# Substitutions in a minibinder against a carrier domain-containing protein

The target is a carrier domain-containing protein from a Verrucomicrobiota bacterium.

Target sequence: MPTELTDEQIKKVNHEFRRCREGTAEAIINLRRTGDTALIPEILRGIVWRYVRPEAREQVEKASLETPLSALGMDSLMMLEVVLDVQDALDVTVEDAELRRVKTFNDVSELLMQRFTEIHQAA

Starting binder sequence: SEEERDFFLRFMYALFGKLAKNPENFDEILEESLKKVKKKYPNHPGFIKLVEEFIEYLKKKKGRVLENVRKYADQYLKYEDEYDELLN

All structures and binding outcomes described here are computed from models of the target–binder complex, and none is measured.

## Helix 1 and its neighbours in helix 3

In the model, E2D appears inconsequential for binding when placed in the starting design. Binder E2, near the beginning of helix 1, forms a salt bridge with target K103. Aspartate keeps the charge on a shorter side chain and makes no stable contact, which suggests that the bridge contributes little. The starting design remains the running best.

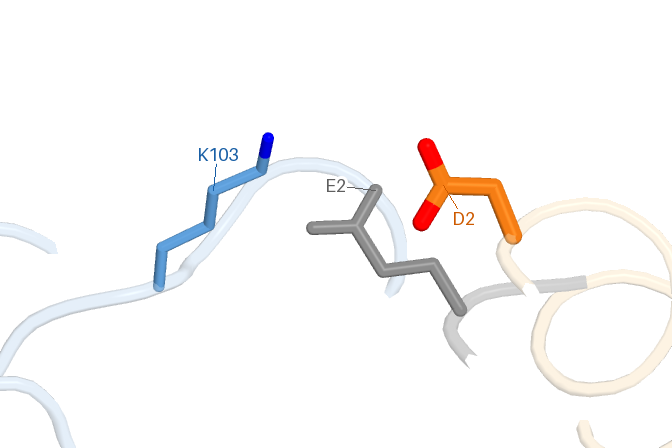
Binder E2D near target K103, with the old side chain in gray, the new one in orange and the target in blue. Here and below, any dashes link polar atoms that lie close in one sampled model; only those that persist from model to model count as bonds in the text.

Mutant E2Y/M12F is predicted to be affinity-enhancing. Tyrosine at binder position 2 gives up the bridge to target K103 and finds no other partner. Further along helix 1, M12 rests against target L80, whereas phenylalanine reaches both L80 and L84. Elsewhere, binder D6 gains a salt bridge to target R100, and binder Y57 meets and hydrogen-bonds to target Y51. Broader coverage of the leucines by a rigid, nonpolar ring is a plausible reason for the gain, although the substitutions are not tested separately. Both are carried into the running best.

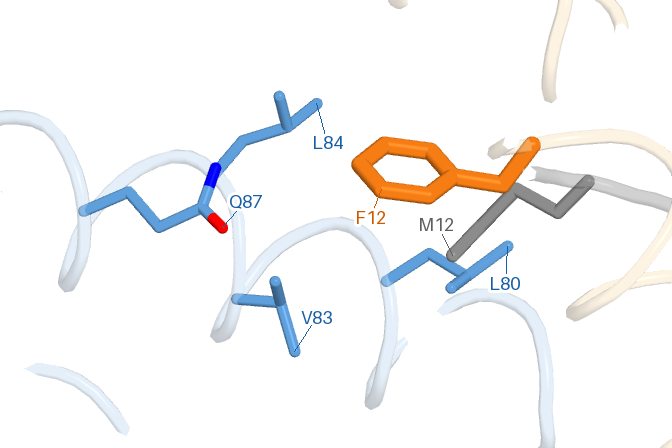
Binder M12F with target L80, V83, L84 and Q87.

If Y13I and K71P were made together, predicted binding would be severely compromised. Binder Y13, in helix 1, hydrogen-bonds to the backbone of target V94 and lies against E95, D96 and L99. Binder K71, in helix 3, forms a salt bridge with target D91. The mutant cannot be placed reliably on the target, so its contacts are unknown. Isoleucine lacks the reach and hydroxyl of tyrosine, while proline removes a charge and tends to break helices, so either could be responsible. Neither is retained.

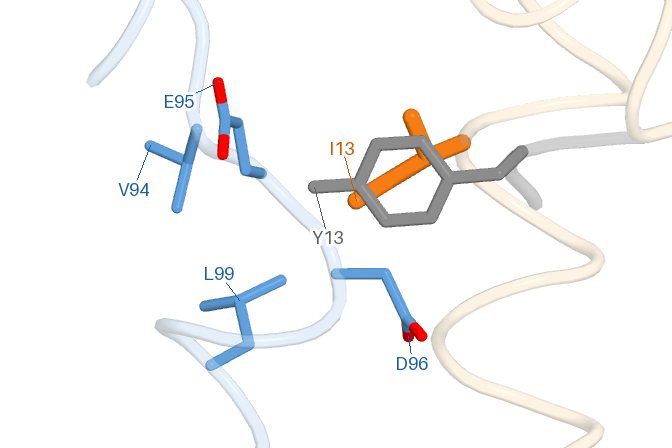
Binder Y13I with target V94, E95, D96 and L99.

The F12Y/E53F mutant is expected to bind the target less strongly than the running best. Tyrosine at binder position 12 keeps target L80, trades L84 for V83 and hydrogen-bonds to Q87. In helix 3, E53 only grazes target L77, and phenylalanine makes fuller contact with it. However, the salt bridge from binder K61 to target D85 disappears, as does the hydrogen bond from binder Q75 to target T93. These losses may outweigh the local gains, and the pair is discarded.

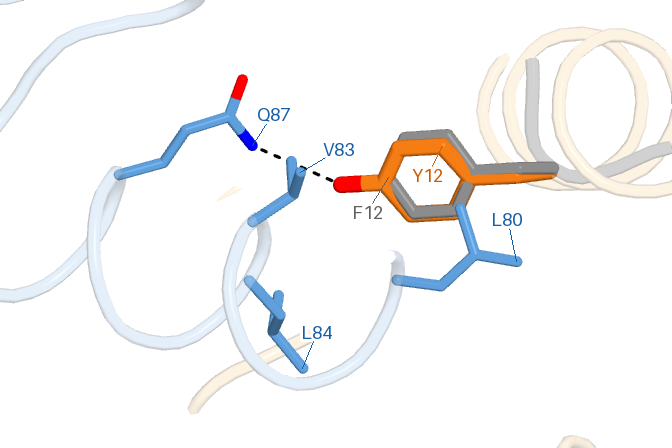
Binder F12Y, from the mutant with E53F, with target L80, V83, L84 and Q87.

Placed in the running best, F12Y with L58P appears strongly unfavorable to modelled binding. Binder Y12 now contacts only target L80. L58, in helix 3, lies at the fringe of target L84, and proline makes no lasting contact. The binder also loses the D6 bridge to target R100 and the Y57 contacts with target Y51. Since L58 offers little direct contact, distortion of helix 3 by proline is a likely contributor, though the tyrosine may share the cost. The running best is unchanged.

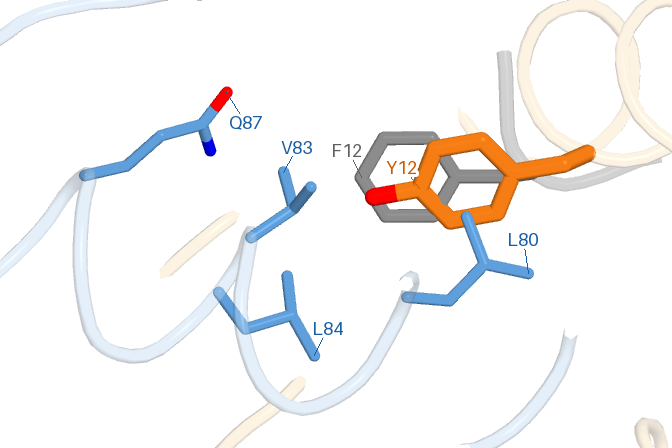
Binder F12Y, from the mutant with L58P, with target L80, V83, L84 and Q87.

## The middle of helix 3

Mutant Y57F is computed to be affinity-enhancing. Binder Y57 sits against target Y51, E81 and L84 and hydrogen-bonds to Y51. Phenylalanine gives up the hydrogen bond while keeping the same neighbours. Only the hydroxyl changes, so the ring appears to be the useful part. One interpretation is that the hydrogen bond does not repay the cost of taking a polar group out of water. Y57F joins the running best.

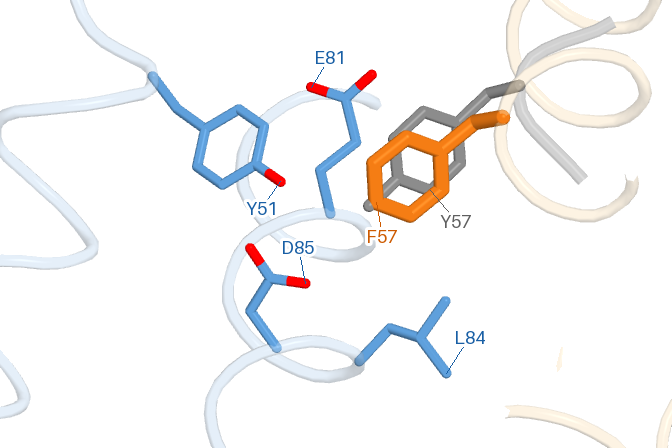
Binder Y57F with target Y51, E81, L84 and D85.

With L50F and K61A, binding to the target is predicted to be greatly weakened. Leucine and phenylalanine at binder position 50 both just brush target L77, so the added bulk brings no evident benefit. Binder K61 forms a salt bridge with target D85 that alanine cannot make, and binder R64 also loses contact with target E16. The missing charge pair is the most visible explanation, but a contribution from L50F cannot be excluded. Both substitutions are dropped.

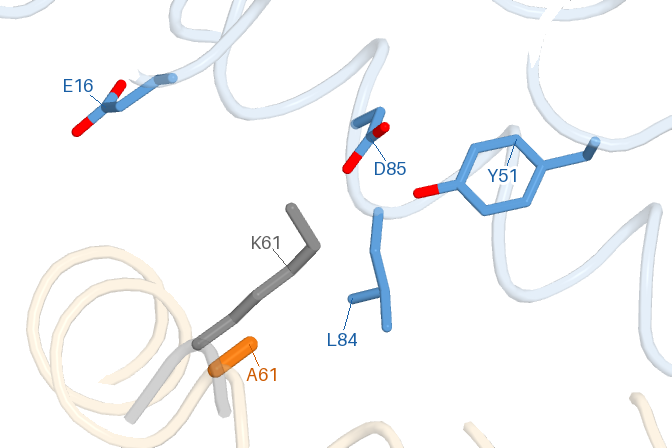
Binder K61A with target E16, Y51, L84 and D85.

The F54L mutant seems, by prediction, to bind less strongly than the running best. Binder F54 spans target L77 and L80, whereas leucine reaches only L77. Binder R5 also loses a hydrogen bond to the backbone of target L99. Both side chains at position 54 are hydrophobic, so the result suggests that size and shape matter here, with the smaller one leaving L80 less well covered. F54 stays.

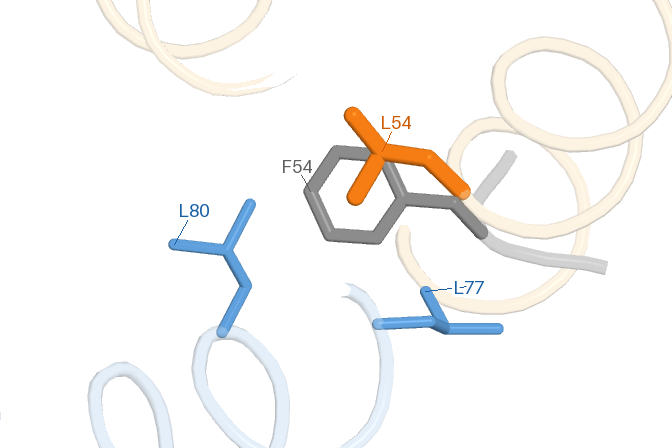
Binder F54L with target L77 and L80.

## The paired faces of helices 1 and 3

Together, E4L and F12M appear highly unfavorable to predicted binding. In the running best, binder E4 lies at the edge of target S76 and F12 rests on target L80. The mutant yields no trustworthy model of the complex. Losing the ring at position 12 may matter, but the starting design contacts the target with methionine there, so E4L or the altered context may also be involved. The pair is not kept.

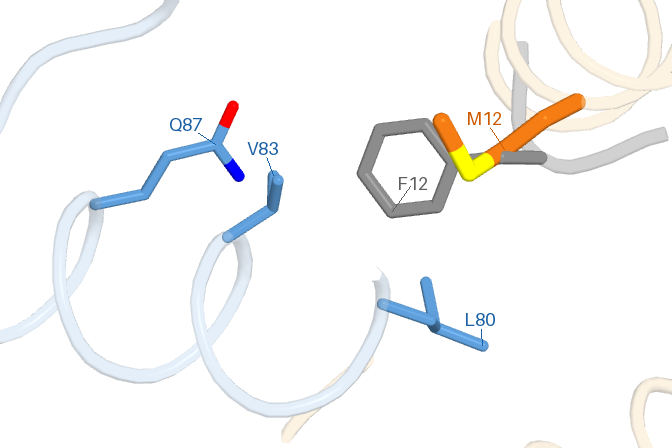
Binder F12M with target L80, V83 and Q87.

Mutant D6K/F57K is predicted to be sharply affinity-lowering. At binder position 6, lysine replaces a salt bridge to target R100 with a glancing approach between like charges. At position 57, lysine gains a salt bridge to target E81 and a contact with L77, but loses the ring's contacts with Y51 and L84. Binder E53 also leaves target L77. The new charge pair apparently cannot offset the combined losses, and neither substitution is carried forward.

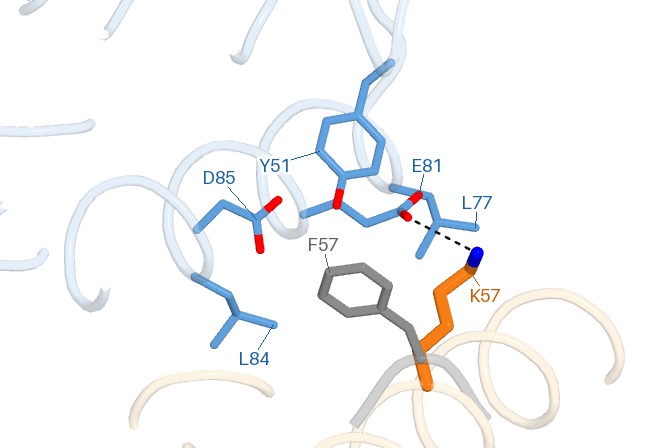
Binder F57K with target Y51, L77, E81, L84 and D85.

If F8M and L9I were introduced, the model indicates that binding would improve. Methionine at binder position 8 retains the contacts of phenylalanine with target S76 and L80. Isoleucine at position 9 keeps target L99 and R100 and adds M79. Further away, binder F54 reaches target L84, and new hydrogen bonds link binder Y13 to the target E95 backbone and binder Q75 to target R115. A flexible methionine beside a branched isoleucine may seat helix 1 more snugly, but their individual effects are unresolved. Both enter the running best.

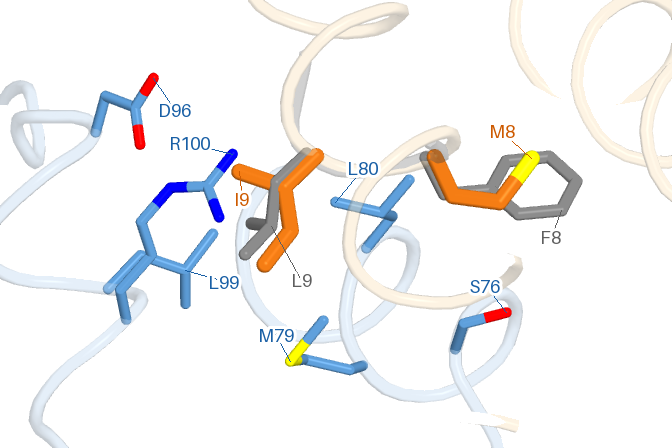
Binder L9I and F8M with target S76, M79, L80, D96, L99 and R100.

## Helix 3 along the target's acidic residues

The Y79K mutant is expected to bind about as strongly as the running best. Binder Y79, late in helix 3, hydrogen-bonds to target E95 and the D96 backbone. Lysine stays against D96 and replaces these bonds with a salt bridge to it. Helix 1 exchanges some contacts as well, with binder I9 gaining target D96 and binder F12 losing target V83. This acidic edge seems to accept either a hydroxyl or a positive charge. Y79 is retained.

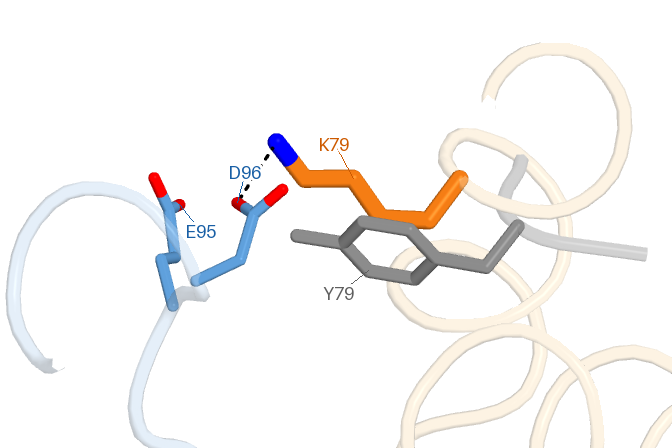
Binder Y79K with target E95 and D96.

In the running best, the combination of K61R and Y72T is computed to be unfavorable to binding. Binder K61 bridges target E16 and D85, whereas arginine pairs with D85 and D88 and touches L84. Binder Y72 hydrogen-bonds to the side chain and backbone of target D91 and lies against V92, T93 and I119, while the much shorter threonine reaches only T93. Loss of this broad grip on the target loop is the likelier cause, although arginine is not tested alone. The mutant is set aside.

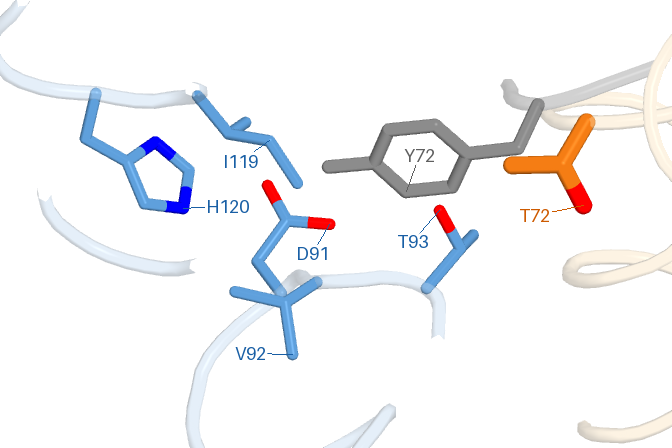
Binder Y72T with target D91, V92, T93, I119 and H120.

Mutant F57W/R64K is modelled as affinity-lowering. Tryptophan at binder position 57 keeps target E81 and L84 but loses Y51. Binder R64 contacts target E16 and forms a salt bridge with D88, though it sits near the like charge of R32. Lysine bridges to D85 instead and lies along L84 and D88. Binder F12 meanwhile loses target V83 and L84. The bulkier ring or the redirected charge may disturb the neighbouring hydrophobic contacts, and neither is adopted.

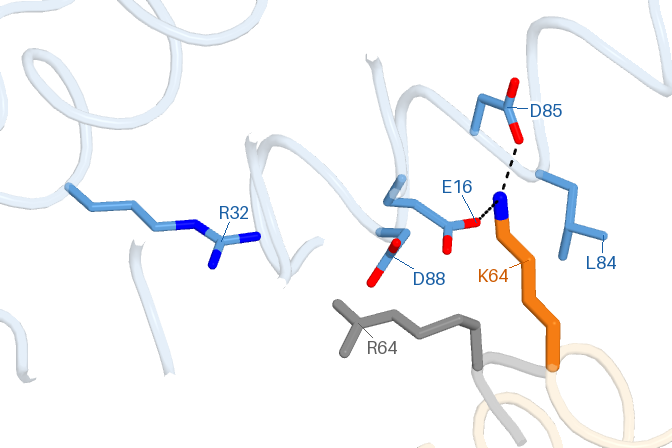
Binder R64K with target E16, R32, L84, D85 and D88.

If F57L were made alone, predicted binding would be compromised. Leucine at this binder position keeps target E81 and L84 but no longer reaches Y51, and binder F54 loses target L84. Lysine, tryptophan and leucine at position 57 all lose the Y51 contact, while tyrosine keeps it but fares less well than phenylalanine. Together, these results suggest a site suited to a nonpolar ring of phenylalanine's size. F57 stays.

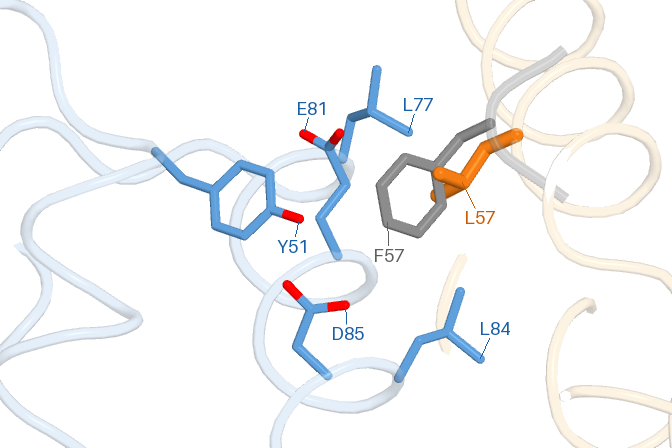
Binder F57L with target Y51, L77, E81, L84 and D85.

## The margins of the interface

The R5L/Q75Y mutant is predicted to bind about as strongly as the running best. In helix 1, binder R5 lies against target M79, and leucine contacts S76 instead. In helix 3, binder Q75 hydrogen-bonds to target T93 and R115, whereas tyrosine lies along T93 and E95 and bonds to the backbone of V94 and E95. Binder I9 loses target M79, and binder F12 loses target V83. The gains and losses may simply balance, and the pair is not carried forward.

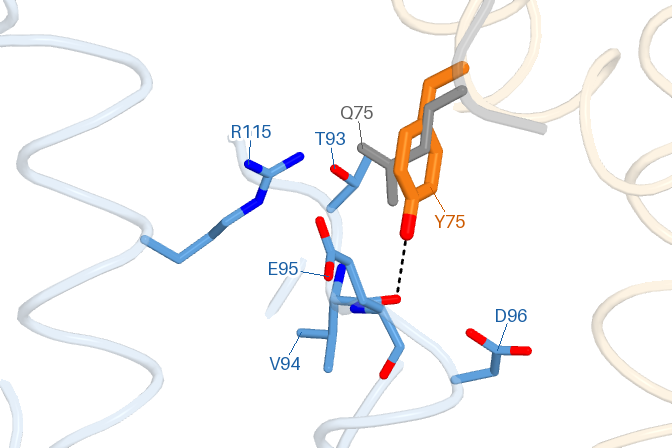
Binder Q75Y with target T93, V94, E95, D96 and R115.

Placed in the running best, N68L seems to make little difference to computed binding. Binder N68, in helix 3, hydrogen-bonds to the backbone of target V92. Leucine cannot make that bond and rests against target Q87 instead. Target L84 loses binder F12 and F54 but gains binder K61 and V65. The hydrogen bond therefore appears replaceable by nonpolar contact, with no net advantage. N68 remains.

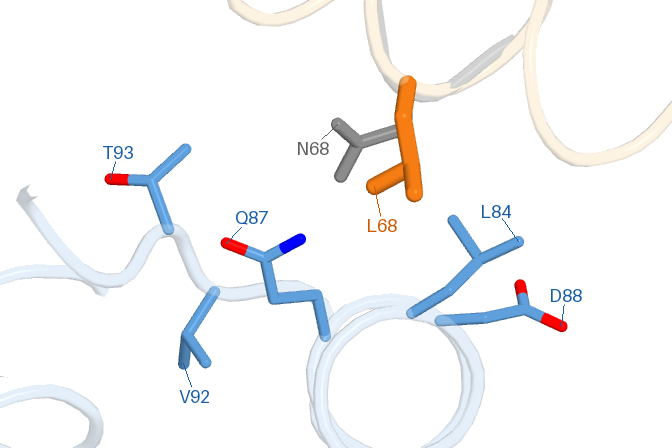
Binder N68L with target L84, Q87, D88, V92 and T93.

Mutant F16V is predicted to be affinity-preserving. Binder F16, in helix 1, touches target L84, and the smaller valine has no persistent target contact. Binder L58 gains contact with L84, which may compensate. Unlike the rings at positions 54 and 57, this one appears dispensable. The running best keeps F16.

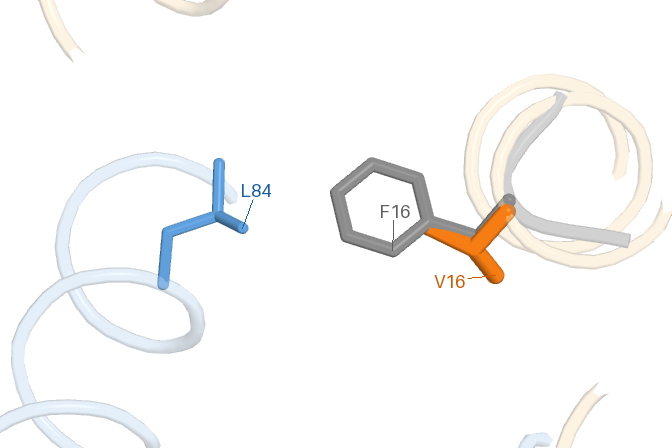
Binder F16V with target L84.

With K61W and K78H, binding is expected to be impaired. Tryptophan at binder position 61 lies against target D85 but cannot reproduce the salt bridges of lysine to E16 and D85. Binder K78, late in helix 3, pairs with target E95, whereas the shorter, mostly neutral histidine makes no stable contact. Binder R64 gains a bridge to target D85, but binder N68 and Q75 lose hydrogen bonds to target V92 and R115, respectively. Removing positive charges from opposite an acidic surface plausibly explains the decline, and neither substitution is kept.

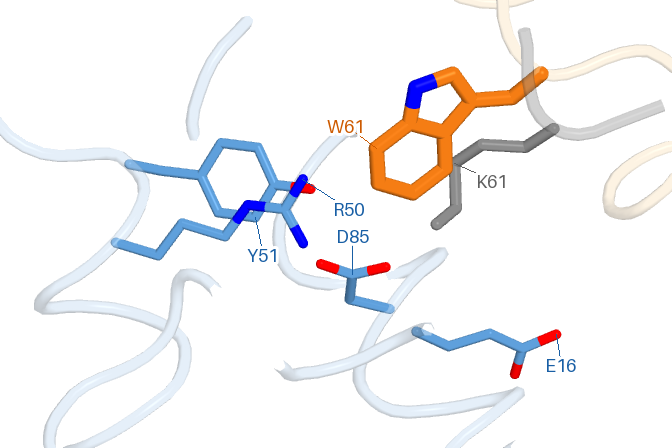
Binder K61W with target E16, R50, Y51 and D85.

## What the target wants from a binder

The best design overall carries E2Y, F8M, L9I, M12F and Y57F. Its interface is modelled with confidence, and it is predicted to bind far better than the starting design.

Final binder sequence: SYEERDFMIRFFYALFGKLAKNPENFDEILEESLKKVKKKYPNHPGFIKLVEEFIEFLKKKKGRVLENVRKYADQYLKYEDEYDELLN

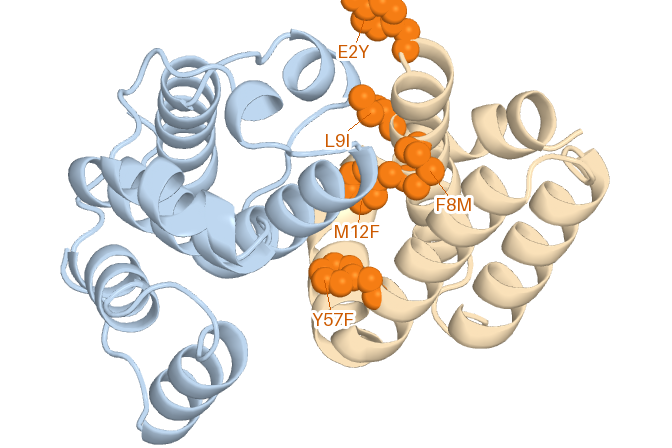
The final complex, with the target in pale blue, the binder in pale orange and side chains that differ from the start as orange spheres.

The predictions favor close nonpolar coverage of target L77, M79, L80, V83, L84 and L99, together with the ring of Y51. The clearest evidence is for phenylalanine at binder positions 54 and 57, where single substitutions show a preference over leucine at both and over tyrosine at 57. Binder M8, I9 and F12 extend this coverage from helix 1, although each is supported only in combination with other changes.

Around this patch, the predictions favor complementary charges: binder D6 opposite target R100, and binder K61, R64, K71 and K78 opposite target D85, D88, D91 and E95, respectively. They also favor keeping binder Y13 and Y72, whose rings and hydrogen bonds engage the target stretch from D91 to D96. These preferences are likewise inferred from double mutants. Binder positions 2, 16, 68 and 79 tolerate the single substitutions tried, and positions 5 and 75 tolerate a joint change.

The models argue against proline within helix 3, against shrinking the central rings or adding hydroxyls to them, and against removing charges that pair with the target. A new hydrogen bond or salt bridge is not predicted to help when it comes at the expense of the hydrophobic fit.